The target is a bacterial sialidase domain-containing protein.

Target sequence: MKVLQEKKIPTPCVSNHASNLVELGNGDLLCAWFGGSMEGSSDISIYIARHDRGRDAWLDAVRMSDDPMRSEQNPALFRHPSGEVWLLYTAQDKADQGTAVVHLRRSADDGRTWSETRDLIARPGTFIRHAPVINPSGLLLLPVWHSDMHNAFGDDSSLVQVSADGGGSWDLLAVPDSRGCVHMDILENCQVAFFRRRQADCVFRSVSQDGGLNWSPPEPTTLPNNNSSIQARVLGDGRLAIVYNAIAAAGRAGESAVPPWIKDRQAFLAACGAIENGAIWGVPRNPLVLSTSADLGLSWRKELVLEADPALRSAHDDRGAFVGDYSYPSIIQTSDGRVQVSYSYLRDYIKHVTLAT

Starting minibinder: SSKLTSAVLRSVADQAVEYIQDQMRLRGYSESEVDDTAEMLREKFDAVLNSGLERQEKLNQILKIGFNALQEVEGN

Computed backbone of the complex, before any changes:
Amino acid sequence: MKVLQEKKIPTPCVSNHASNLVELGNGDLLCAWFGGSMEGSSDISIYIARHDRGRDAWLDAVRMSDDPMRSEQNPALFRHPSGEVWLLYTAQDKADQGTAVVHLRRSADDGRTWSETRDLIARPGTFIRHAPVINPSGLLLLPVWHSDMHNAFGDDSSLVQVSADGGGSWDLLAVPDSRGCVHMDILENCQVAFFRRRQADCVFRSVSQDGGLNWSPPEPTTLPNNNSSIQARVLGDGRLAIVYNAIAAAGRAGESAVPPWIKDRQAFLAACGAIENGAIWGVPRNPLVLSTSADLGLSWRKELVLEADPALRSAHDDRGAFVGDYSYPSIIQTSDGRVQVSYSYLRDYIKHVTLAT
Amino acid sequence: SSKLTSAVLRSVADQAVEYIQDQMRLRGYSESEVDDTAEMLREKFDAVLNSGLERQEKLNQILKIGFNALQEVEGN
């Protein structure tokens, strides 16, 4: 694989994160992300930009959400079987993951105008990262994870929302033994899925033999994971491609044993005990790598380093300012056979890269 | 006797509020945003501490509230 083109997506925001791409029927692209002055601030909104195929240029971003009472995150774009484009995103009350729901806006004109916002998944504590997929039987599969006041941090689990009526109603199916597996990415073939890991150990993998209705207990792959988003696609030649940060918290498993806000670590351990197998945060979000698999994710070949900076500090520096990272990739193969990748570039903008296979 | 006491649970919660306030200030949040967040966190912690939950479950909920707030401030 070879880089053909790199572009910055225009943004009015200081901070930009968690992009997602879709190709439209005319070859235009849409990219959704969340942005504002900083993650967690009251001005965070969902944004969309269009790549005009004829101009070979990204147009100015449009703000898609403005609820000042909610944190809006992880937008996903989906071409619905009806011909609509769907924008989904997680919305929660600030610092209350137990209130998270999935919002929907729809477009009947390829993203030029959009419906009012409604709840797509109203069950509290529901989160998304990746768009729905359509299985061979025509069912919609929306991967979700549950995180609420009843889950210890780092023991979130994955589920699949299944719709037989185009998203009007949903049945919830658990992914068995999926503790710490989030951001489930169901590939287009509905045969394999990959997961982000809260424990910052490795990318996990599950398989299905029935079109994504039943999934095997997730198991480790050979790919490292830093407790950050990944995304994979089935290429036209049948290989899988995955974009991920090629780093893990190796040798840091004990860092999650005591919360970072505890002044006396030994006193906490004595009175409270260690947090077992908890989430690990702060693993660097570089390098950003593309790898491929010819065996449905059982083994991988590194194809390309998209970003690397050996001098880059961790995602959190000692002054509390977020150090930018190369993370939260989105990958599609467009109808012209090229591979399009977007990702957070130091949080300064969303970077768009076009690859030749 | 158990070392996980109500005083320990209160201390774990209070330290979380203080830490979150400090992290928000370092990131340039307004004092109004810092105060609103601290008040919301104290209300959530008080609800857990005053509940009928077992002490281990109270600890689990306090940790969840604290880590959720930290994730919101530090970023996904």
């Amino acid at each position: 694989m070879k880089v053909l083109q790199e572009k910055k997506i225009p943004t009015p925001c200081v901070s930009n994160h968690a992009s997602n791409l879709v190709e439209l029927g005319n070859g235009d692209l849409l990219c959704a992300w969340f942005g504002g002055s900083m993650e967690g601030s009251s001005d965070i909104s969902i944004y969309i930009a269009r790549h005009d195929r004829g101009r070979d240029a990204w147009l100015d971003a449009v703000r898609m959400s403005d609820d000042p009472m909610r944190s809006e995150q992880n937008p996903a774009l989906f071409r619905h079987p009806s011909g609509e484009v769907w924008l989904l995103y997680t919305a929660q009350d600030k610092a209350d993951q137990g209130t998270a729901v999935v919002h929907l806006r729809r477009s009947a004109d390829d993203g030029r105008t959009w419906s009012e916002t409604r709840d797509l998944i109203a069950r509290p504590g529901t989160f998304i990262r990746h768009a729905p997929v359509i299985n061979p039987s025509g069912l919609l599969l929306l991967p979700v994870w549950h995180s609420d006041m009843h889950n210890a941090f780092g023991d979130d689990s994955s589920l699949v929302q299944v719709s037989a009526d185009g998203g009007g109603s949903w049945d919830l199916l658990a992914v068995p033994d999926s503790r710490g597996c989030v951001h489930m990415d169901i590939l287009e073939n509905c045969q394999v899925a990959f997961f982000r890991r809260r424990q910052a150990d490795c990318v996990f993998r599950s398989v299905s033999q029935d079109g994504g209705l039943n999934w095997s207990p997730p198991e480790p792959t050979t790919l490292p994971n830093n407790n950050s988003s990944i995304q994979a696609r089935v290429l036209g030649d049948g290989r899988l491609a995955i974009v991920y940060n090629a780093i893990a918290a190796a040798g840091r498993a004990g860092e999650s044993a005591v919360p970072p806000w505890i002044k006396d670590r030994q006193a906490f351990l004595a009175a409270c005990g260690a947090i077992e197998n908890g989430a690990i945060w702060g693993v660097p979000r570089n390098p950003l790598v593309l790898s491929t698999s010819a065996d449905l994710g059982l083994s991988w070949r590194k194809e390309l380093v998209l970003e690397a900076d050996p001098a880059l500090r961790s995602a959190h520096d000692d002054r509390g300012a977020f150090v930018g990272d190369y993370s939260y990739p989105s990958i599609i193969q467009t109808s012209d056979g090229r591979v399009q990748v977007s990702y957070s570039y130091l949080r300064d903008y969303i970077k768009h890269v076009t690859l030749a296979t | 006797s158990s070392k996980l006491t109500s005083a320990v649970l209160r201390s774990v919660a209070d330290q979380a509020v203080e830490y979150i306030q400090d992290q928000m200030r370092l990131r340039g949040y307004s004092e109004s945003e810092v105060d609103d967040t601290a008040e919301m966190l104290r209300e959530k912690f008080d609800a857990v501490l005053n509940s009928g939950l077992e002490r281990q479950e109270k600890l689990n909920q306090i940790l969840k509230i604290g880590f959720n707030a930290l994730q919101e401030v530090e970023g996904n």

Every structure and outcome here is computed rather than measured.

## Variant 1: V8L, V12R, E72Q

With V8L, V12R and E72Q, predicted binding weakens sharply. In the starting binder, Val8 and Val12 of helix 1 rest against the target, the first on Ala271 and the second on Ile262 and Phe268. Glu72 of helix 3 hydrogen-bonds to target Gln92.

The variant cannot be placed reliably, so we have no new contacts to inspect. A long, charged arginine may fit poorly among the greasy neighbours of position 12, but we cannot separate the three swaps. The starting design remains our incumbent, the best so far.

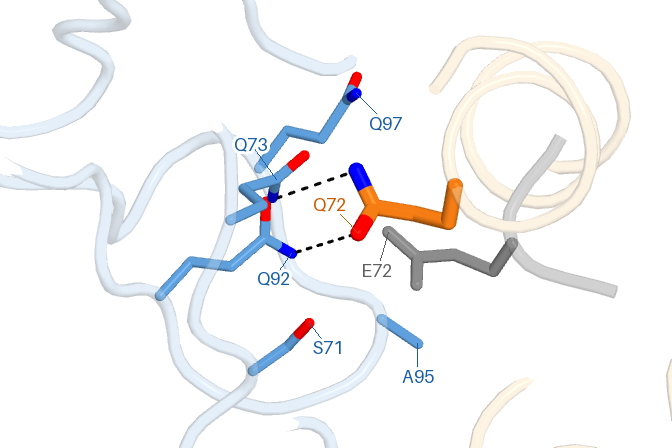
E72Q near Gln92 and Ala95, with the old side chain gray, the new one orange and target residues blue. Only one of the repeated predictions is pictured each time, with dashes for its possible hydrogen bonds; the text follows the consensus of the predictions, so the two can differ.

## Variant 2: F67Y

Applied to this binder, F67Y is predicted to benefit binding. Phe67, on helix 3, sits against the target's Phe153, Pro259, Pro260, Trp261 and Ile275. Tyrosine keeps all of these and also reaches Trp281. The gain plausibly comes from extending the side chain while preserving a ring that suits this hydrophobic patch. We carry Tyr67 forward.

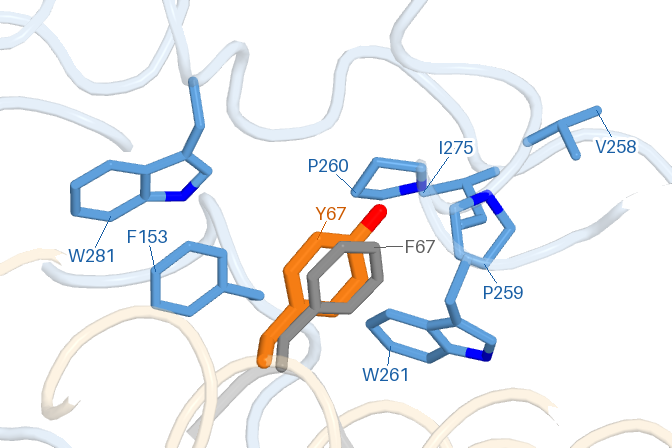
F67Y among target Phe153, Pro260, Trp261 and Trp281.

## Variant 3: A16K

Once A16K is made, the modelled interaction is severely undermined. Ala16, on helix 1, lies against target Trp261, and with lysine no trustworthy arrangement emerges. Probably a space that suits a methyl group cannot take a long, charged chain. Alanine stays.

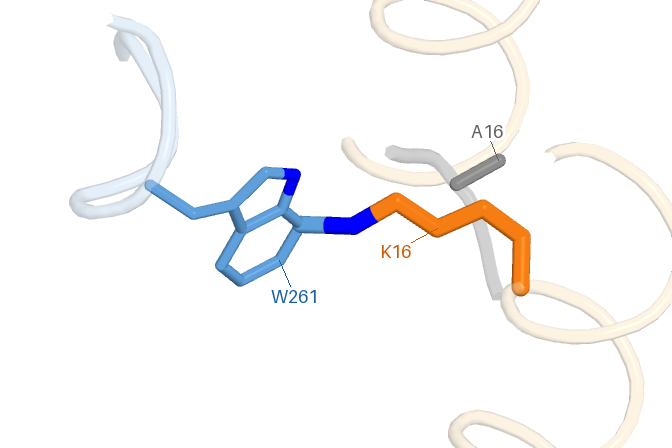
A16K beside target Trp261.

## Variant 4: Y67Q

Grafting Y67Q onto the incumbent loosens its predicted grip. Glutamine still touches target Phe153 and Trp281, but lets go of Pro259, Pro260, Trp261 and Ile275. Binder Val12 also loses its backbone hydrogen bond to target Trp261. A flexible amide seems a poor substitute for a broad aromatic face, so we keep tyrosine.

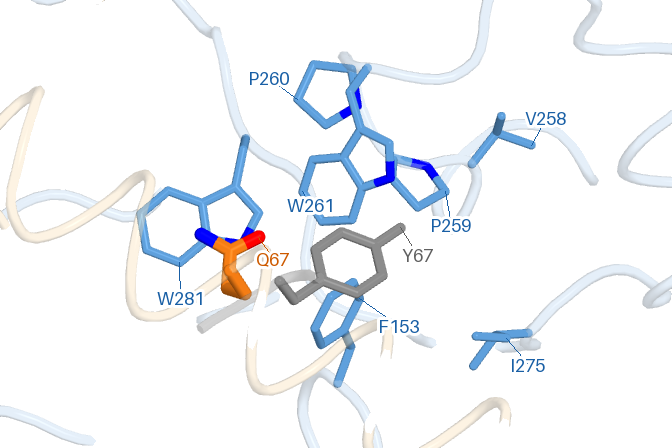
Y67Q among target Phe153, Pro259, Trp261 and Trp281.

## Variant 5: Y19R

With Y19R in place, computed binding is weaker than for the incumbent. Tyr19, on helix 1, leans on target Pro260 and Trp261. Arginine stays against the tryptophan, but trades packing on the proline for a hydrogen bond to its backbone. That bond apparently does not repay the loss of the ring, and Tyr19 is retained.

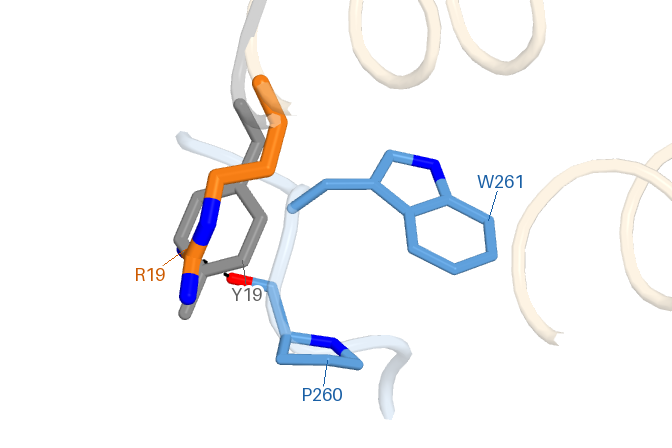
Y19R next to target Pro260 and Trp261.

## Variant 6: L26R, K44R, N68S

Carrying L26R, K44R and N68S, the modelled complex appears more stable than the incumbent. Leu26 of helix 1 and Lys44 of helix 2 only graze the target. Their replacements hydrogen-bond to its backbone, Arg26 at Asp318 and Arg44 at Lys94 and Ala95. On helix 3, Asn68 rests on target Gln97, whereas Ser68 bonds to the backbone of Ala95.

Together these bonds may outweigh the one lost between binder Glu72 and target Gln92, though no single swap can claim the credit. All three go forward.

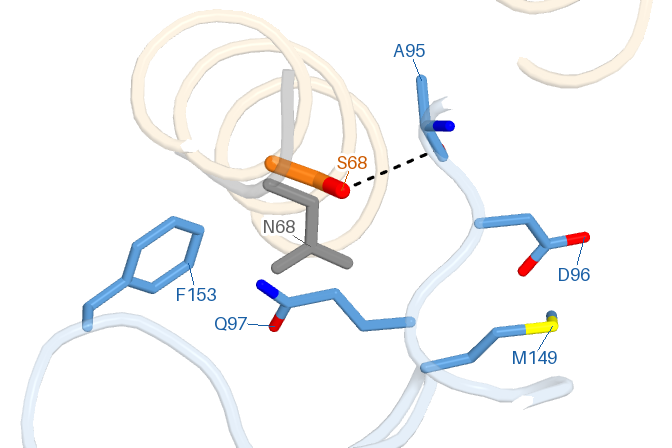
N68S near target Ala95, Asp96 and Gln97.

## Variant 7: R27Y

With R27Y, predicted binding improves. Arg27, late in helix 1, lies against target Phe322. Tyrosine finds different partners on the target: it hydrogen-bonds to Asp325, makes a backbone hydrogen bond to Ser15 and rests against Arg347. A neutral ring with a polar tip probably suits these mixed charges better than another arginine does. This is our new incumbent.

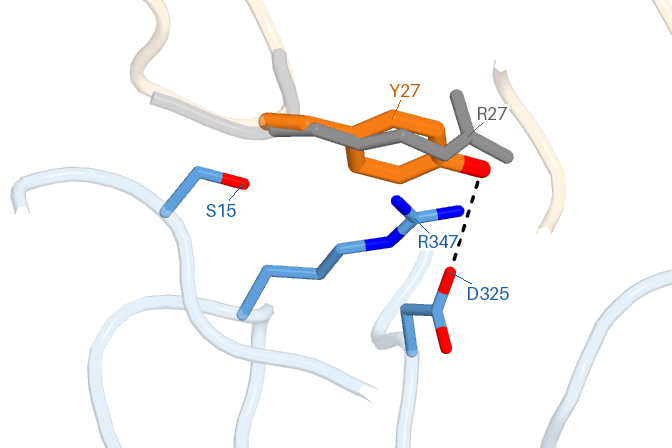
R27Y with target Ser15, Asp325 and Arg347, the old binder laid onto the new pose.

## Variant 8: L4I, S68D, L70R

Applied together, L4I, S68D and L70R are predicted to harm binding. Ile4, in the binder's opening loop, settles against target Cys272, and Arg70 adds target Pro260 to the Trp281 contact that leucine makes. Asp68 still bonds to target Gln97, but brings a negative charge close to target Asp96.

The binder shifts, and its Tyr27 loses hold of Ser15 and Arg347. Repulsion between the aspartates is a reasonable suspect, although it is not tested alone. We keep none of these swaps.

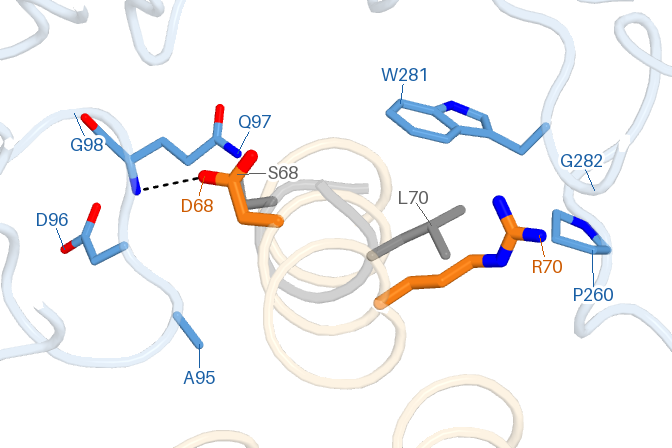
S68D and L70R near target Asp96, Gln97, Pro260 and Trp281.

## Variant 9: E33Y

Once E33Y is made, the computed interaction is about as good as before. Glu33, on helix 2, touches target Ser42, and tyrosine adds Ile44 and Lys94. Notice that more contact brings no clear gain, and the contacts do not tell us why. Glu33 stays.

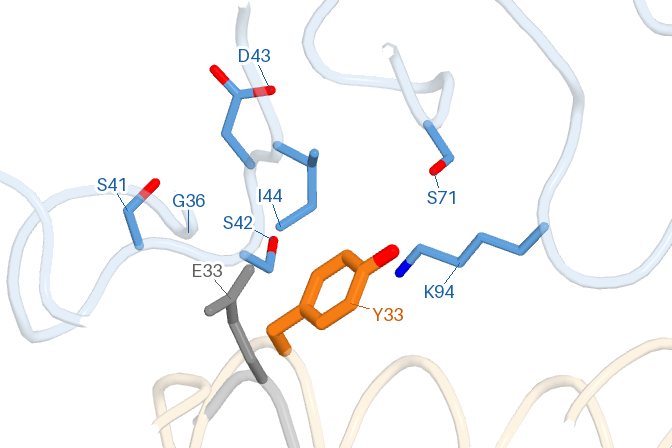
E33Y beside target Ser42, Ile44 and Lys94.

## Variant 10: R26W, L70M, N76Q

Grafting R26W, L70M and N76Q onto the incumbent greatly loosens its modelled grip. Trp26 engages target Arg319 and Phe322, where arginine now makes only a glancing contact, and Met70 adds target Pro260. At the binder's tip, Gln76 loses asparagine's hydrogen bond to target Gln73 but gains Trp145 and Tyr328.

Nearby, binder Ser68 and Gly75 lose backbone hydrogen bonds to target Gln97 and Asn74, respectively. Perhaps a closely fitted tail is disturbed, but the contacts do not clearly explain so large a drop or identify the swap responsible. The incumbent stands.

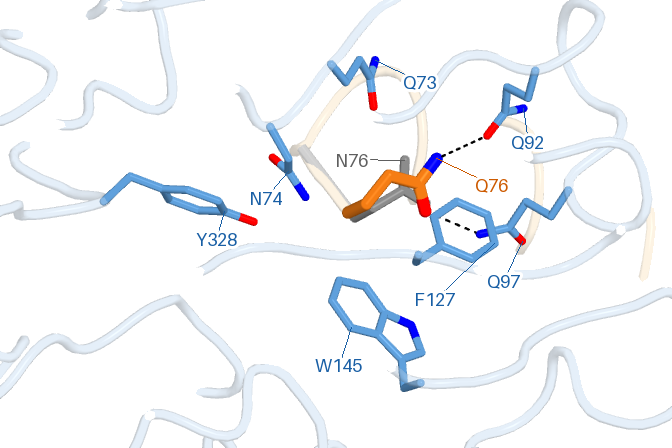
N76Q among target Gln73, Gln92, Gln97, Trp145 and Tyr328.

## Variant 11: V8S

With V8S in place, binding is expected to be weaker than for the incumbent. Val8 nestles against target Ala271, which the smaller, polar serine hardly reaches. Even this modest hydrophobic contact seems to matter, so we keep valine.

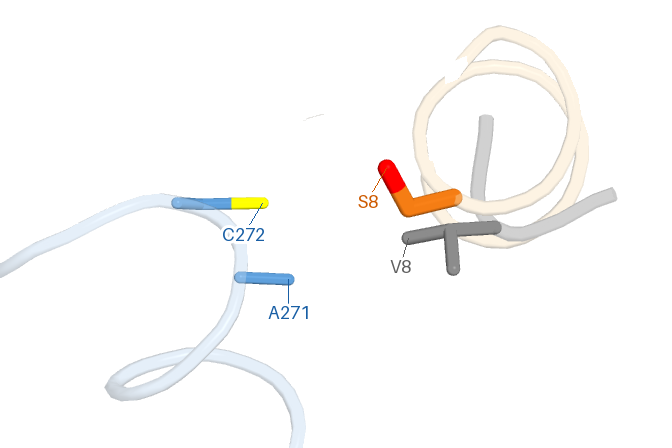
V8S near target Ala271 and Cys272.

## Variant 12: I65V, Y67R, E74R

Carrying I65V, Y67R and E74R, the predicted complex appears far less stable than the incumbent. All three sit on helix 3. Position 65 only brushes target Met149 either way. Arg67 gives up tyrosine's contacts with target Pro259, Pro260 and Trp261, along with a hydrogen bond to Asn277.

Now consider Glu74, which forms salt bridges with target Arg285 and Arg347. Arg74 loses both, as well as the backbone hydrogen bonds at that position, and the binder shifts. The charge reversal and the missing ring probably both contribute. Nothing goes forward.

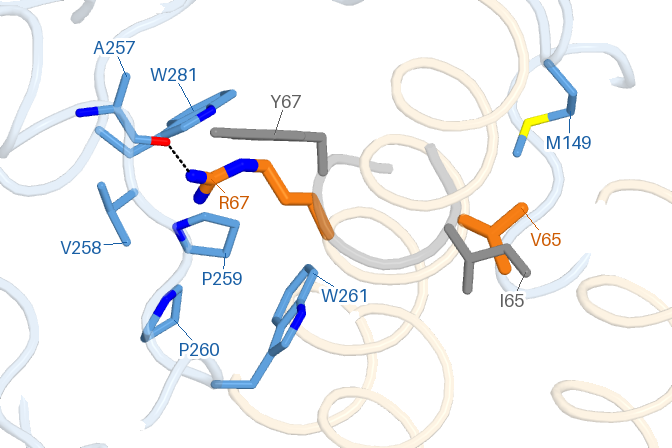
Y67R and I65V near target Met149, Pro260, Trp261 and Trp281.

## Variant 13: D36N

With D36N, predicted binding holds steady. Aspartate and asparagine alike only skim target Ser42 from helix 2, suggesting that the charge here matters little. Asp36 remains.

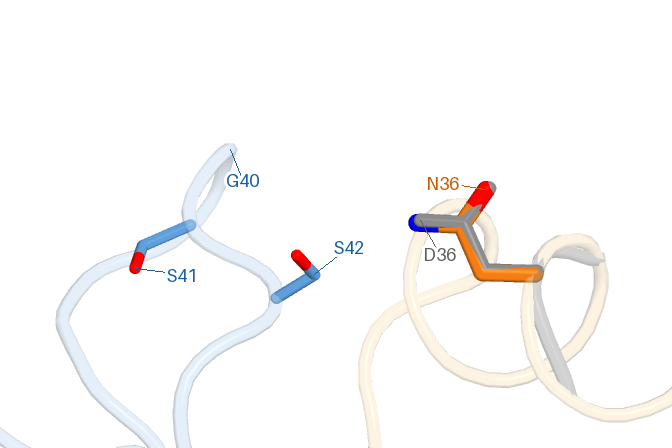
D36N near target Gly40, Ser41 and Ser42.

## Variant 14: D36E

Applied to this binder, D36E is predicted to be neutral. The longer acid exchanges a faint contact with target Ser42 for a faint one with Lys94. Both swaps at this position fit a residue on the fringe of the interface, and the incumbent is unchanged.

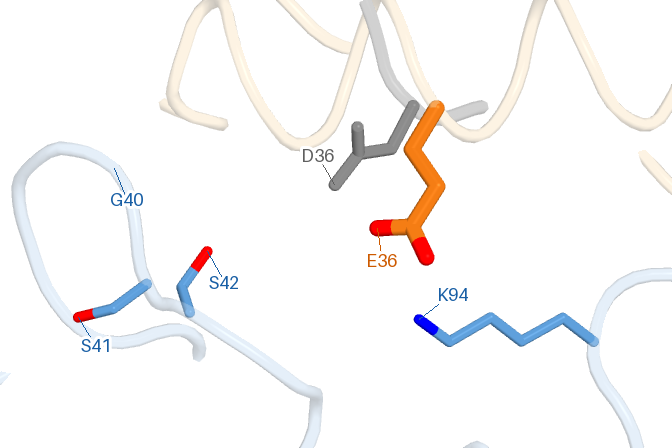
D36E near target Ser42 and Lys94.

## The final design

The best design carries L26R, R27Y, K44R, F67Y and N68S, and is predicted to bind far better than the start.

Final sequence: SSKLTSAVLRSVADQAVEYIQDQMRRYGYSESEVDDTAEMLRERFDAVLNSGLERQEKLNQILKIGYSALQEVEGN

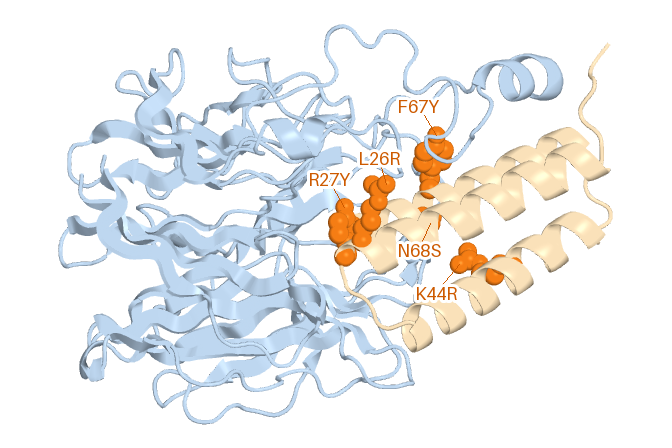
The final complex, with the target pale blue, the binder pale orange and side chains that differ from the start as orange spheres.

So what does this target want? The predictions favor hydrophobic cover for its Pro260, Trp261 and neighbouring residues. On the binder, that means aromatic rings at 19 and 67, with tyrosine preferred at 67, a small residue at 16, and valine at 8 and probably 12.

The target's polar surface calls for hydrogen bonds and complementary charge. The models favor binder Tyr27 beside target Asp325, and Arg26, Arg44 and Ser68 as a group. They also support keeping the binder's Glu74 against target Arg285 and Arg347, and its hydrogen-bonded Asn76, though neither is tested alone. Binder positions 33 and 36 tolerate the swaps tried.

The predictions argue against long, charged or polar side chains in the hydrophobic patch and, more tentatively, against placing an acid beside target Asp96 or a base facing that pair of arginines.